A binder at this site must satisfy several kinds of chemistry at once: hydrocarbon side chains, backbone groups that need hydrogen-bond partners, a cluster of histidines, and charges of both signs. The target is a YgjP-like metallopeptidase domain-containing protein from an unclassified Streptomyces, and the binder is a nanobody. All structures here are modelled, so every effect on binding is a prediction and not a measurement.

Target sequence: GGRAIAEWYAACGSRWLTVRMPSYAGMIGVSSKALVVRDLGPRWGACAPDGTITVHWAVLQLPAALVDLVLVHELCHLRAPGHGAAFRGLVRRTLPDADERERRFAEEEPELWRGAVR

Starting nanobody: QVQLQESGGGLVQAGGSLRLSCAASGGTFRLAAMGWFRQAPGKEREFVAASLWSGGSTYYADSVRGRFTISRDNAKNTVYLEMNSLKPEDTAVYYCAAKVILFDSYRHPDDYNFWGQGTQVTVSS

Predicted starting complex, target first:
């Protein structure tokens, strides 16, 4: 059921994102400790203090450009904690169309299946 | 563009209660988080409470836990703050805030994309 689908996304997503992450990390000028794809409840991503980047498995239902938005968002926290001007500038330099990707993300997010929350 | 409109502020005696409301309008939206911040004169804007759309989770600053209750009507994109046992220290301009996408955090003002104009709450001793 739902657990099997989530496990499939986590496994496939981990491989797929592992291939994509080095290019973005290089553009941003950072190095992550690890990449994890798992259930994050209401959040789509996380950047842990130890440098581990996490992406919620459910986001992998979206087109690649929108998945990349989450990945880049969390990678940017390795250089710019919080969501201030420095962070926003870094995201825009890494993804020049970030504002458009955010708009598309907001339009598609309500249709995602997320599994149990709480 | 999401627009936020607060109401319900005012003057109240210590120990009293107030209920703030904030309605979101404009734009295409499901707001992943709505919350309240406050700012006293000469102080930085500080987190009060947040309500997350997914799962209905609520979060509070330590200073208001047990006295304030945040609730949310997702159908109306409206958030409420019920403030009980008010203290003079609660005196501040209260701001409603919202964000469309919850990537990773919700407790800092920079986490939010949209802000209301603020409503004054004054608690007299």
């Amino acid at each position: 059921g739902g657990r099997a689908i989530a496990e499939w996304y986590a496994a496939c997503g981990s491989r797929w994102l592992t291939v994509r992450m080095p290019s973005y990390a290089g553009m941003i000028g950072v190095s992550s400790k690890a990449l994890v794809v798992r259930d994050l409840g209401p959040r789509w991503g996380a950047c842990a203090p130890d440098g581990t980047i996490t992406v919620h498995w459910a986001v992998l239902q979206l087109p690649a450009a929108l998945v990349d938005l989450v990945l880049v968002h969390e990678l940017c926290h390795l250089r710019a904690p919080g969501h201030g001007a420095a962070f926003r500038g870094l995201v825009r330099r890494t993804l020049p169309d970030a504002d458009e990707r955010e708009r598309r993300f907001a339009e598609e997010e309500p249709e995602l299946w997320r599994g149990a929350v709480r | 563009q999401v627009q936020l409109q607060e109401s319900g502020g005012g003057l109240v005696q210590a120990g009293g209660s107030l209920r703030l409301s904030c309605a979101a309008s404009g734009g295409t939206f499901r707001l992943a988080a709505m919350g309240w911040f406050r700012q006293a004169p000469g102080k930085e804007r500080e987190f009060v409470a947040a309500s997350l759309w997914s799962g209905g989770s609520t979060y509070y600053a330590d200073s208001v836990r047990g006295r304030f209750t945040i609730s949310r009507d997702n159908a109306k994109n409206t958030v409420y703050l019920e403030m009980n046992s008010l203290k003079p220290e609660d005196t501040a301009v209260y701001y409603c805030a919202a964000k469309v996408i919850l990537f990773d955090s919700y407790r800092h003002p920079d986490d939010y994309n949209f802000w209301g104009q603020g409503t004054q709450v004054t608690v007299s001793s």

Numbering is sequential along each chain and follows no antibody scheme. The nanobody's CDR3 loop supplies most of the starting interface. From CDR2, Leu52 and Ser54 rest against target Pro42, while Arg30 in CDR1 forms a salt bridge with target Glu109. This design is the first running best, and every edit is to the nanobody.

Note on Leu102→Tyr: it weakens predicted affinity for the target. This CDR3 leucine lies against target Pro42 and Arg43, and its backbone hydrogen-bonds to that of target Trp44. The variant has no reliable pose, so a poor fit for the larger ring is only an inference.

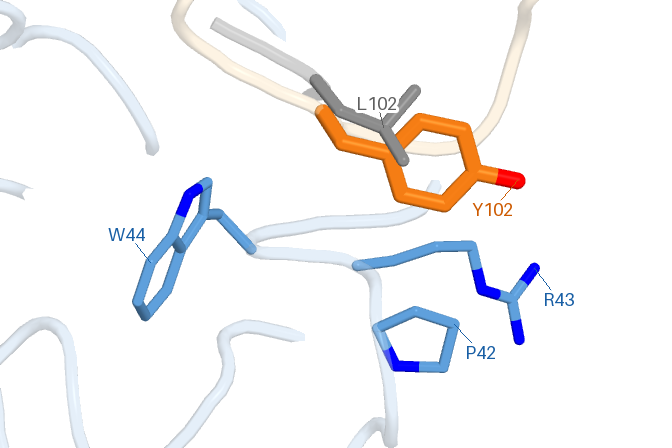
Leu102→Tyr, with the old side chain in gray, the new one in orange, and target Pro42, Arg43 and Trp44 in blue. Dashes in these pictures mark polar contacts in a single prediction; the text goes by what most predictions agree on, which may be fewer bonds.

Think of Asp111→His as a downgrade to modelled binding. The CDR3 aspartate hydrogen-bonds to target His83, whereas the histidine variant cannot be placed with confidence. A carboxylate may be the better partner for that imidazole.

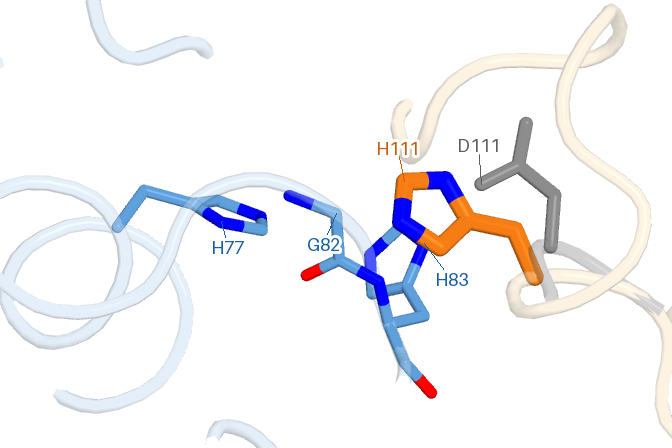
Asp111→His, laid onto the earlier design's pose, with target His77, Gly82 and His83.

As a result of Phe103→Tyr, predicted affinity falls. This CDR3 phenylalanine makes backbone hydrogen bonds with target Trp44 and Gly45 and nestles against target Leu69, Val70 and His73. The variant's pose is uncertain, but a hydroxyl could be costly to bury among these largely nonpolar neighbours.

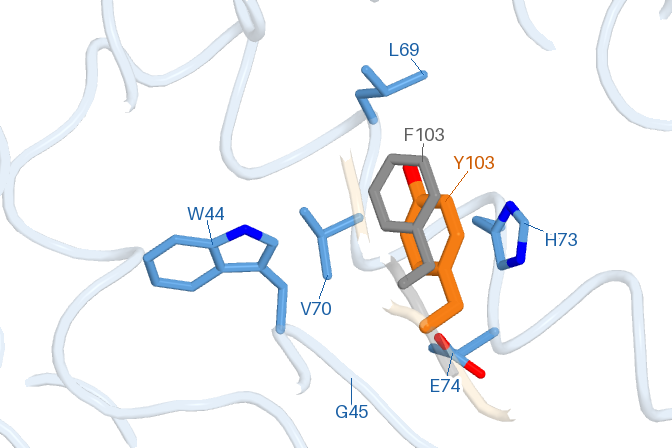
Phe103→Tyr with target Trp44, Gly45, Leu69, Val70 and His73.

Asp104→Glu, also in CDR3, weakens computed affinity. The aspartate hydrogen-bonds to target His77 and His83 while touching the like-charged target Glu74. No dependable pose emerges for glutamate, whose extra methylene may misplace the carboxylate. The starting design remains the running best.

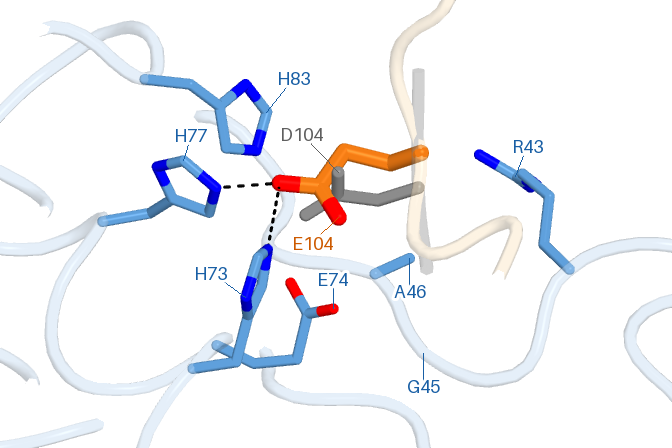
Asp104→Glu with target His73, Glu74, His77 and His83.

Think of Lys99→Val as a predicted upgrade to binding. Neither residue at this CDR3 position keeps steady contact with the target, but binder Asp104 gains a hydrogen bond to target His73. The effect seems indirect, perhaps through the way the loop settles. The edit is carried forward.

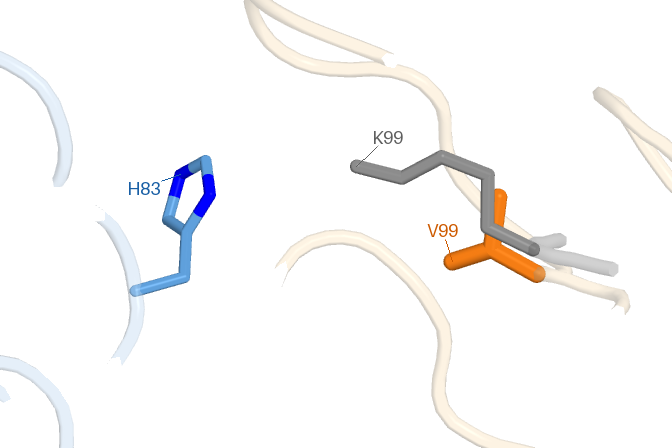
Lys99→Val with target His83.

As a result of Ser54→Gln, modelled affinity rises. Serine contacts only target Pro42. Glutamine keeps that contact and also reaches target Arg114, lying against it and forming a hydrogen bond, as suits a longer side chain with a neutral amide. This plausibly outweighs the contact lost between binder Val100 and target Ala106. Gln54 joins Val99 in the running best.

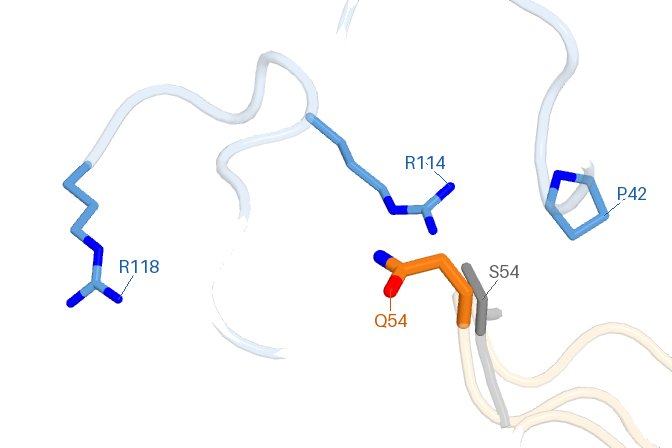
Ser54→Gln with target Pro42, Arg114 and Arg118.

Note on Phe103→Lys: it greatly weakens predicted affinity. A flexible, charged chain replaces the ring that meets target Leu69, Val70 and His73, and no trustworthy pose results. Lost packing and the cost of burying a charge are likely causes.

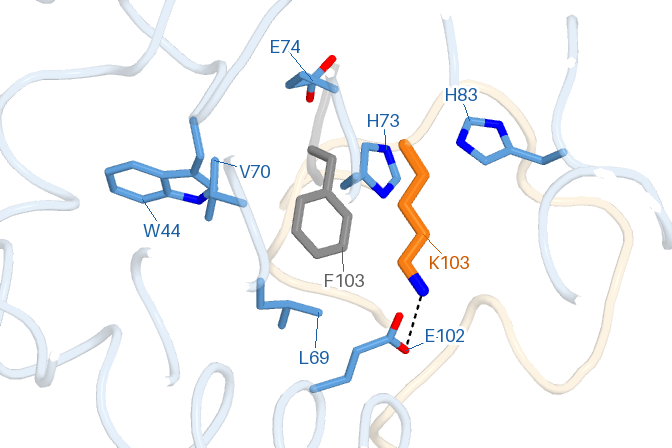
Phe103→Lys with target Trp44, Leu69, Val70, His73 and Glu74.

Phe103→Leu counts as a large downgrade to computed binding. Leucine is still hydrophobic, yet the variant has no reliable placement. The target surface around Leu69, Val70 and His73 may require the reach and flat face of a phenyl ring.

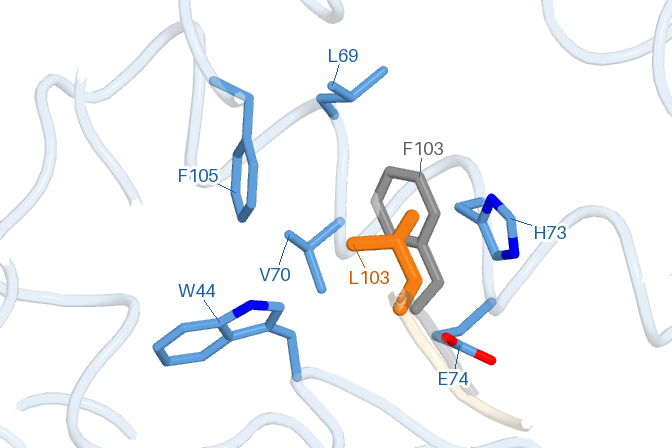
Phe103→Leu with target Trp44, Leu69, Val70 and His73.

With Ile101→Phe, much predicted affinity is lost. This CDR3 isoleucine sits against a target helix at Glu102, Phe105 and Ala106. The variant's pose is unresolved, though a rigid ring may be the wrong shape for that surface.

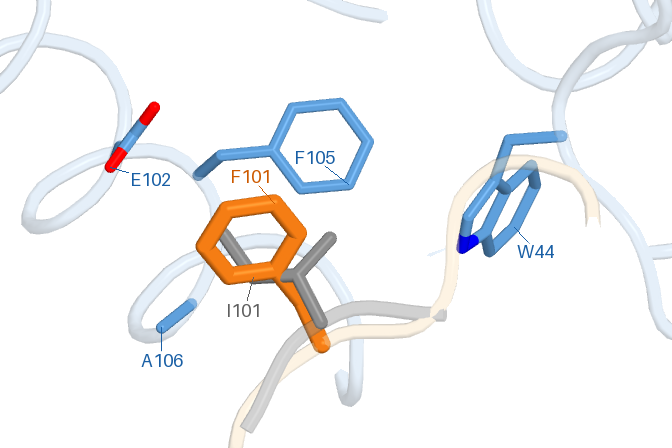
Ile101→Phe with target Trp44, Glu102, Phe105 and Ala106.

Note on Val99→Leu: it improves predicted affinity. Like valine, leucine makes no lasting target contact. Relative to the running best, the variant gains the backbone hydrogen bond between binder Leu102 and target Trp44, a bond also seen in the starting design. Leucine may support the loop's binding shape better. The running best now carries Leu99 and Gln54.

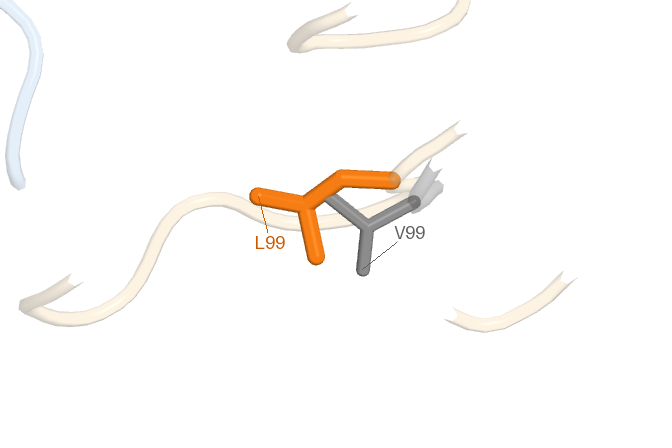
Val99→Leu, with no target residue near enough to draw.

Think of Leu102→Trp as a large downgrade to modelled binding. Tryptophan retains the contacts with target Pro42 and Arg43 and the backbone bond to target Trp44. Elsewhere, binder Ile101 and Phe103 gain packing against that Trp44, and binder Val100 replaces Ile101 against target Ala106. Binder Gln54 loses its packing against target Pro42 and Arg114. The bulky indole seems to shift the interface at a cost that the new contacts do not repay.

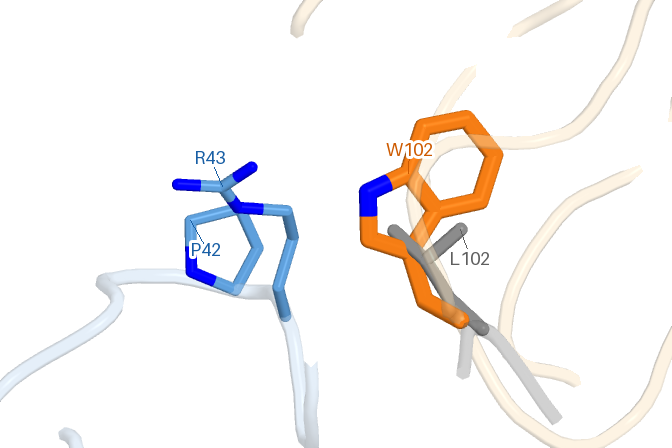
Leu102→Trp with target Pro42 and Arg43.

As a result of Leu52→Lys, computed affinity drops sharply. Leucine offers a nonpolar surface to the ring of target Pro42, and the lysine variant cannot be confidently positioned. A charged side chain probably suits that contact poorly.

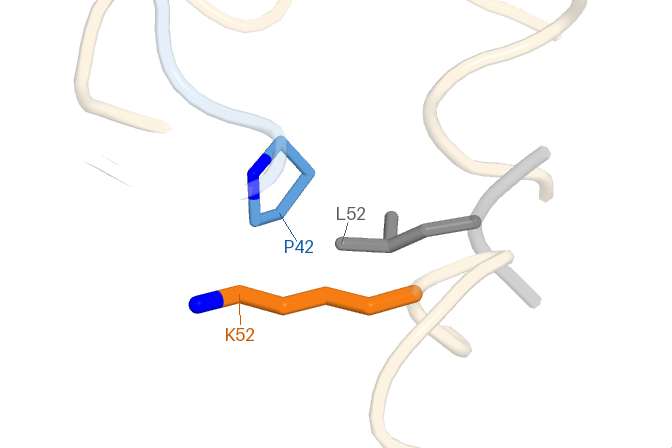
Leu52→Lys with target Pro42.

Ser105→Phe weakens predicted affinity. The CDR3 serine only grazes target His83, while phenylalanine lies against both target His77 and His83. However, binder Ile101 loses contact with target Ala106, so the added packing may come at the expense of the loop's fit against the helix.

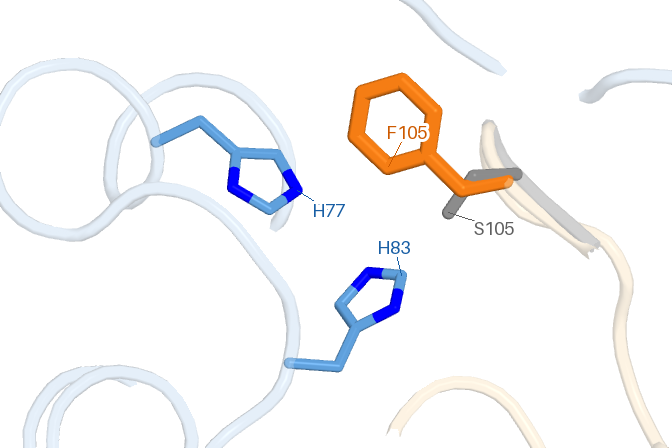
Ser105→Phe with target His77 and His83.

Think of Phe103→Tyr, now made alongside Gln54 and Leu99, as a predicted downgrade again. Tyrosine still touches target Val70 and His73, but gives up target Leu69 and the backbone bonds to target Trp44 and Gly45. Binder Asp104 picks up target Ala46 while losing its hydrogen bond to target His73 and its contact with target Glu74. Binder Ile101 also parts from target Ala106. Accommodating the hydroxyl appears to unseat this stretch of the loop.

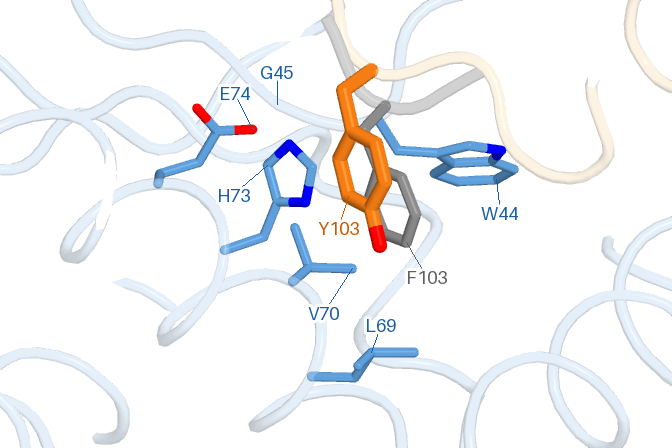
Phe103→Tyr with target Trp44, Gly45, Leu69, Val70, His73 and Glu74.

As a result of Ile101→Leu, a great deal of modelled affinity is lost. Both isomers touch target Glu102, Phe105 and Ala106, so the contacts do not explain the result. Isoleucine's branch next to the backbone, which leucine and phenylalanine both lack, may matter.

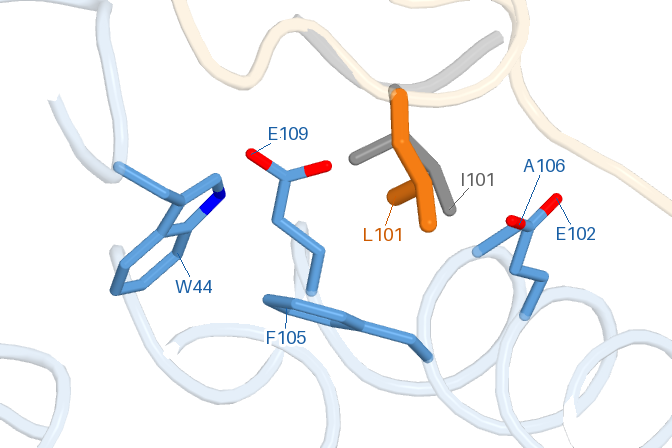
Ile101→Leu with target Glu102, Phe105, Ala106 and Glu109.

Note on Phe103→Ile: it greatly weakens expected affinity. The backbone bonds to target Trp44 and Gly45 survive, as does contact with target His73, but the shorter side chain no longer meets target Leu69 or Val70. Binder Gln54 also loses its hydrogen bond to target Arg114. Backbone pairing evidently cannot make up for the missing ring.

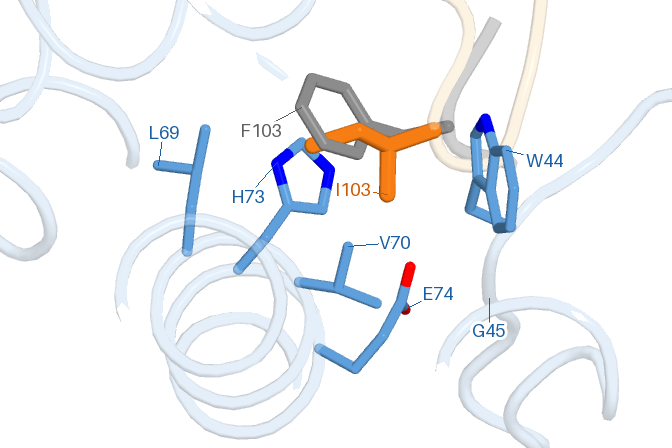
Phe103→Ile with target Trp44, Gly45, Leu69, Val70 and His73.

The best design overall carries Ser54→Gln and Lys99→Leu, the latter reached by way of valine. Its predicted binding is far better than that of the starting design, and its interface is modelled with confidence.

Final nanobody: QVQLQESGGGLVQAGGSLRLSCAASGGTFRLAAMGWFRQAPGKEREFVAASLWQGGSTYYADSVRGRFTISRDNAKNTVYLEMNSLKPEDTAVYYCAALVILFDSYRHPDDYNFWGQGTQVTVSS

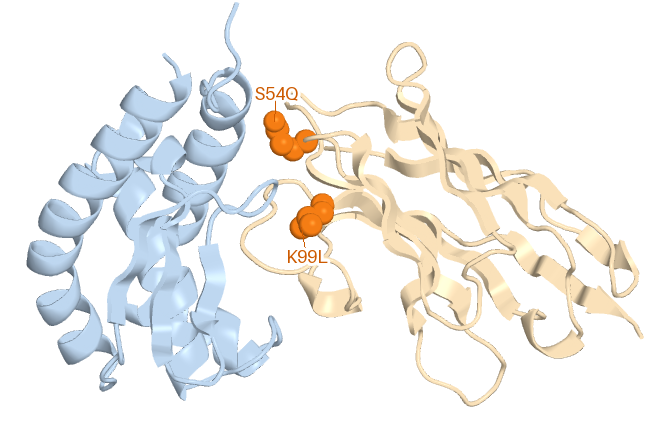
The whole final complex, with the target in pale blue, the binder in pale orange, and the changed side chains, Gln54 and Leu99, as orange spheres.

The predictions favor a closely fitted CDR3 core from binder positions 101 to 104. Position 101 calls for isoleucine against the target helix, and 102 for leucine against target Pro42 and Arg43. Position 103 calls for an unsubstituted phenyl ring against target Leu69, Val70 and His73, with the loop's backbone paired to target Trp44 and Gly45. Short carboxylates at binder positions 104 and 111 suit the target's histidines.

Around this core, the predictions favor a nonpolar leucine at binder position 52, a glutamine at 54 that reaches target Arg114, and an aliphatic residue at 99, preferably leucine, even though it has no steady target contact. They disfavor aromatic bulk at binder positions 101, 102 and 105, lysine at 52 or 103, and a hydroxylated ring or smaller aliphatic chain at 103. Within the core, even conservative swaps cost predicted affinity, and added contacts are no guarantee of improvement when existing ones are disturbed.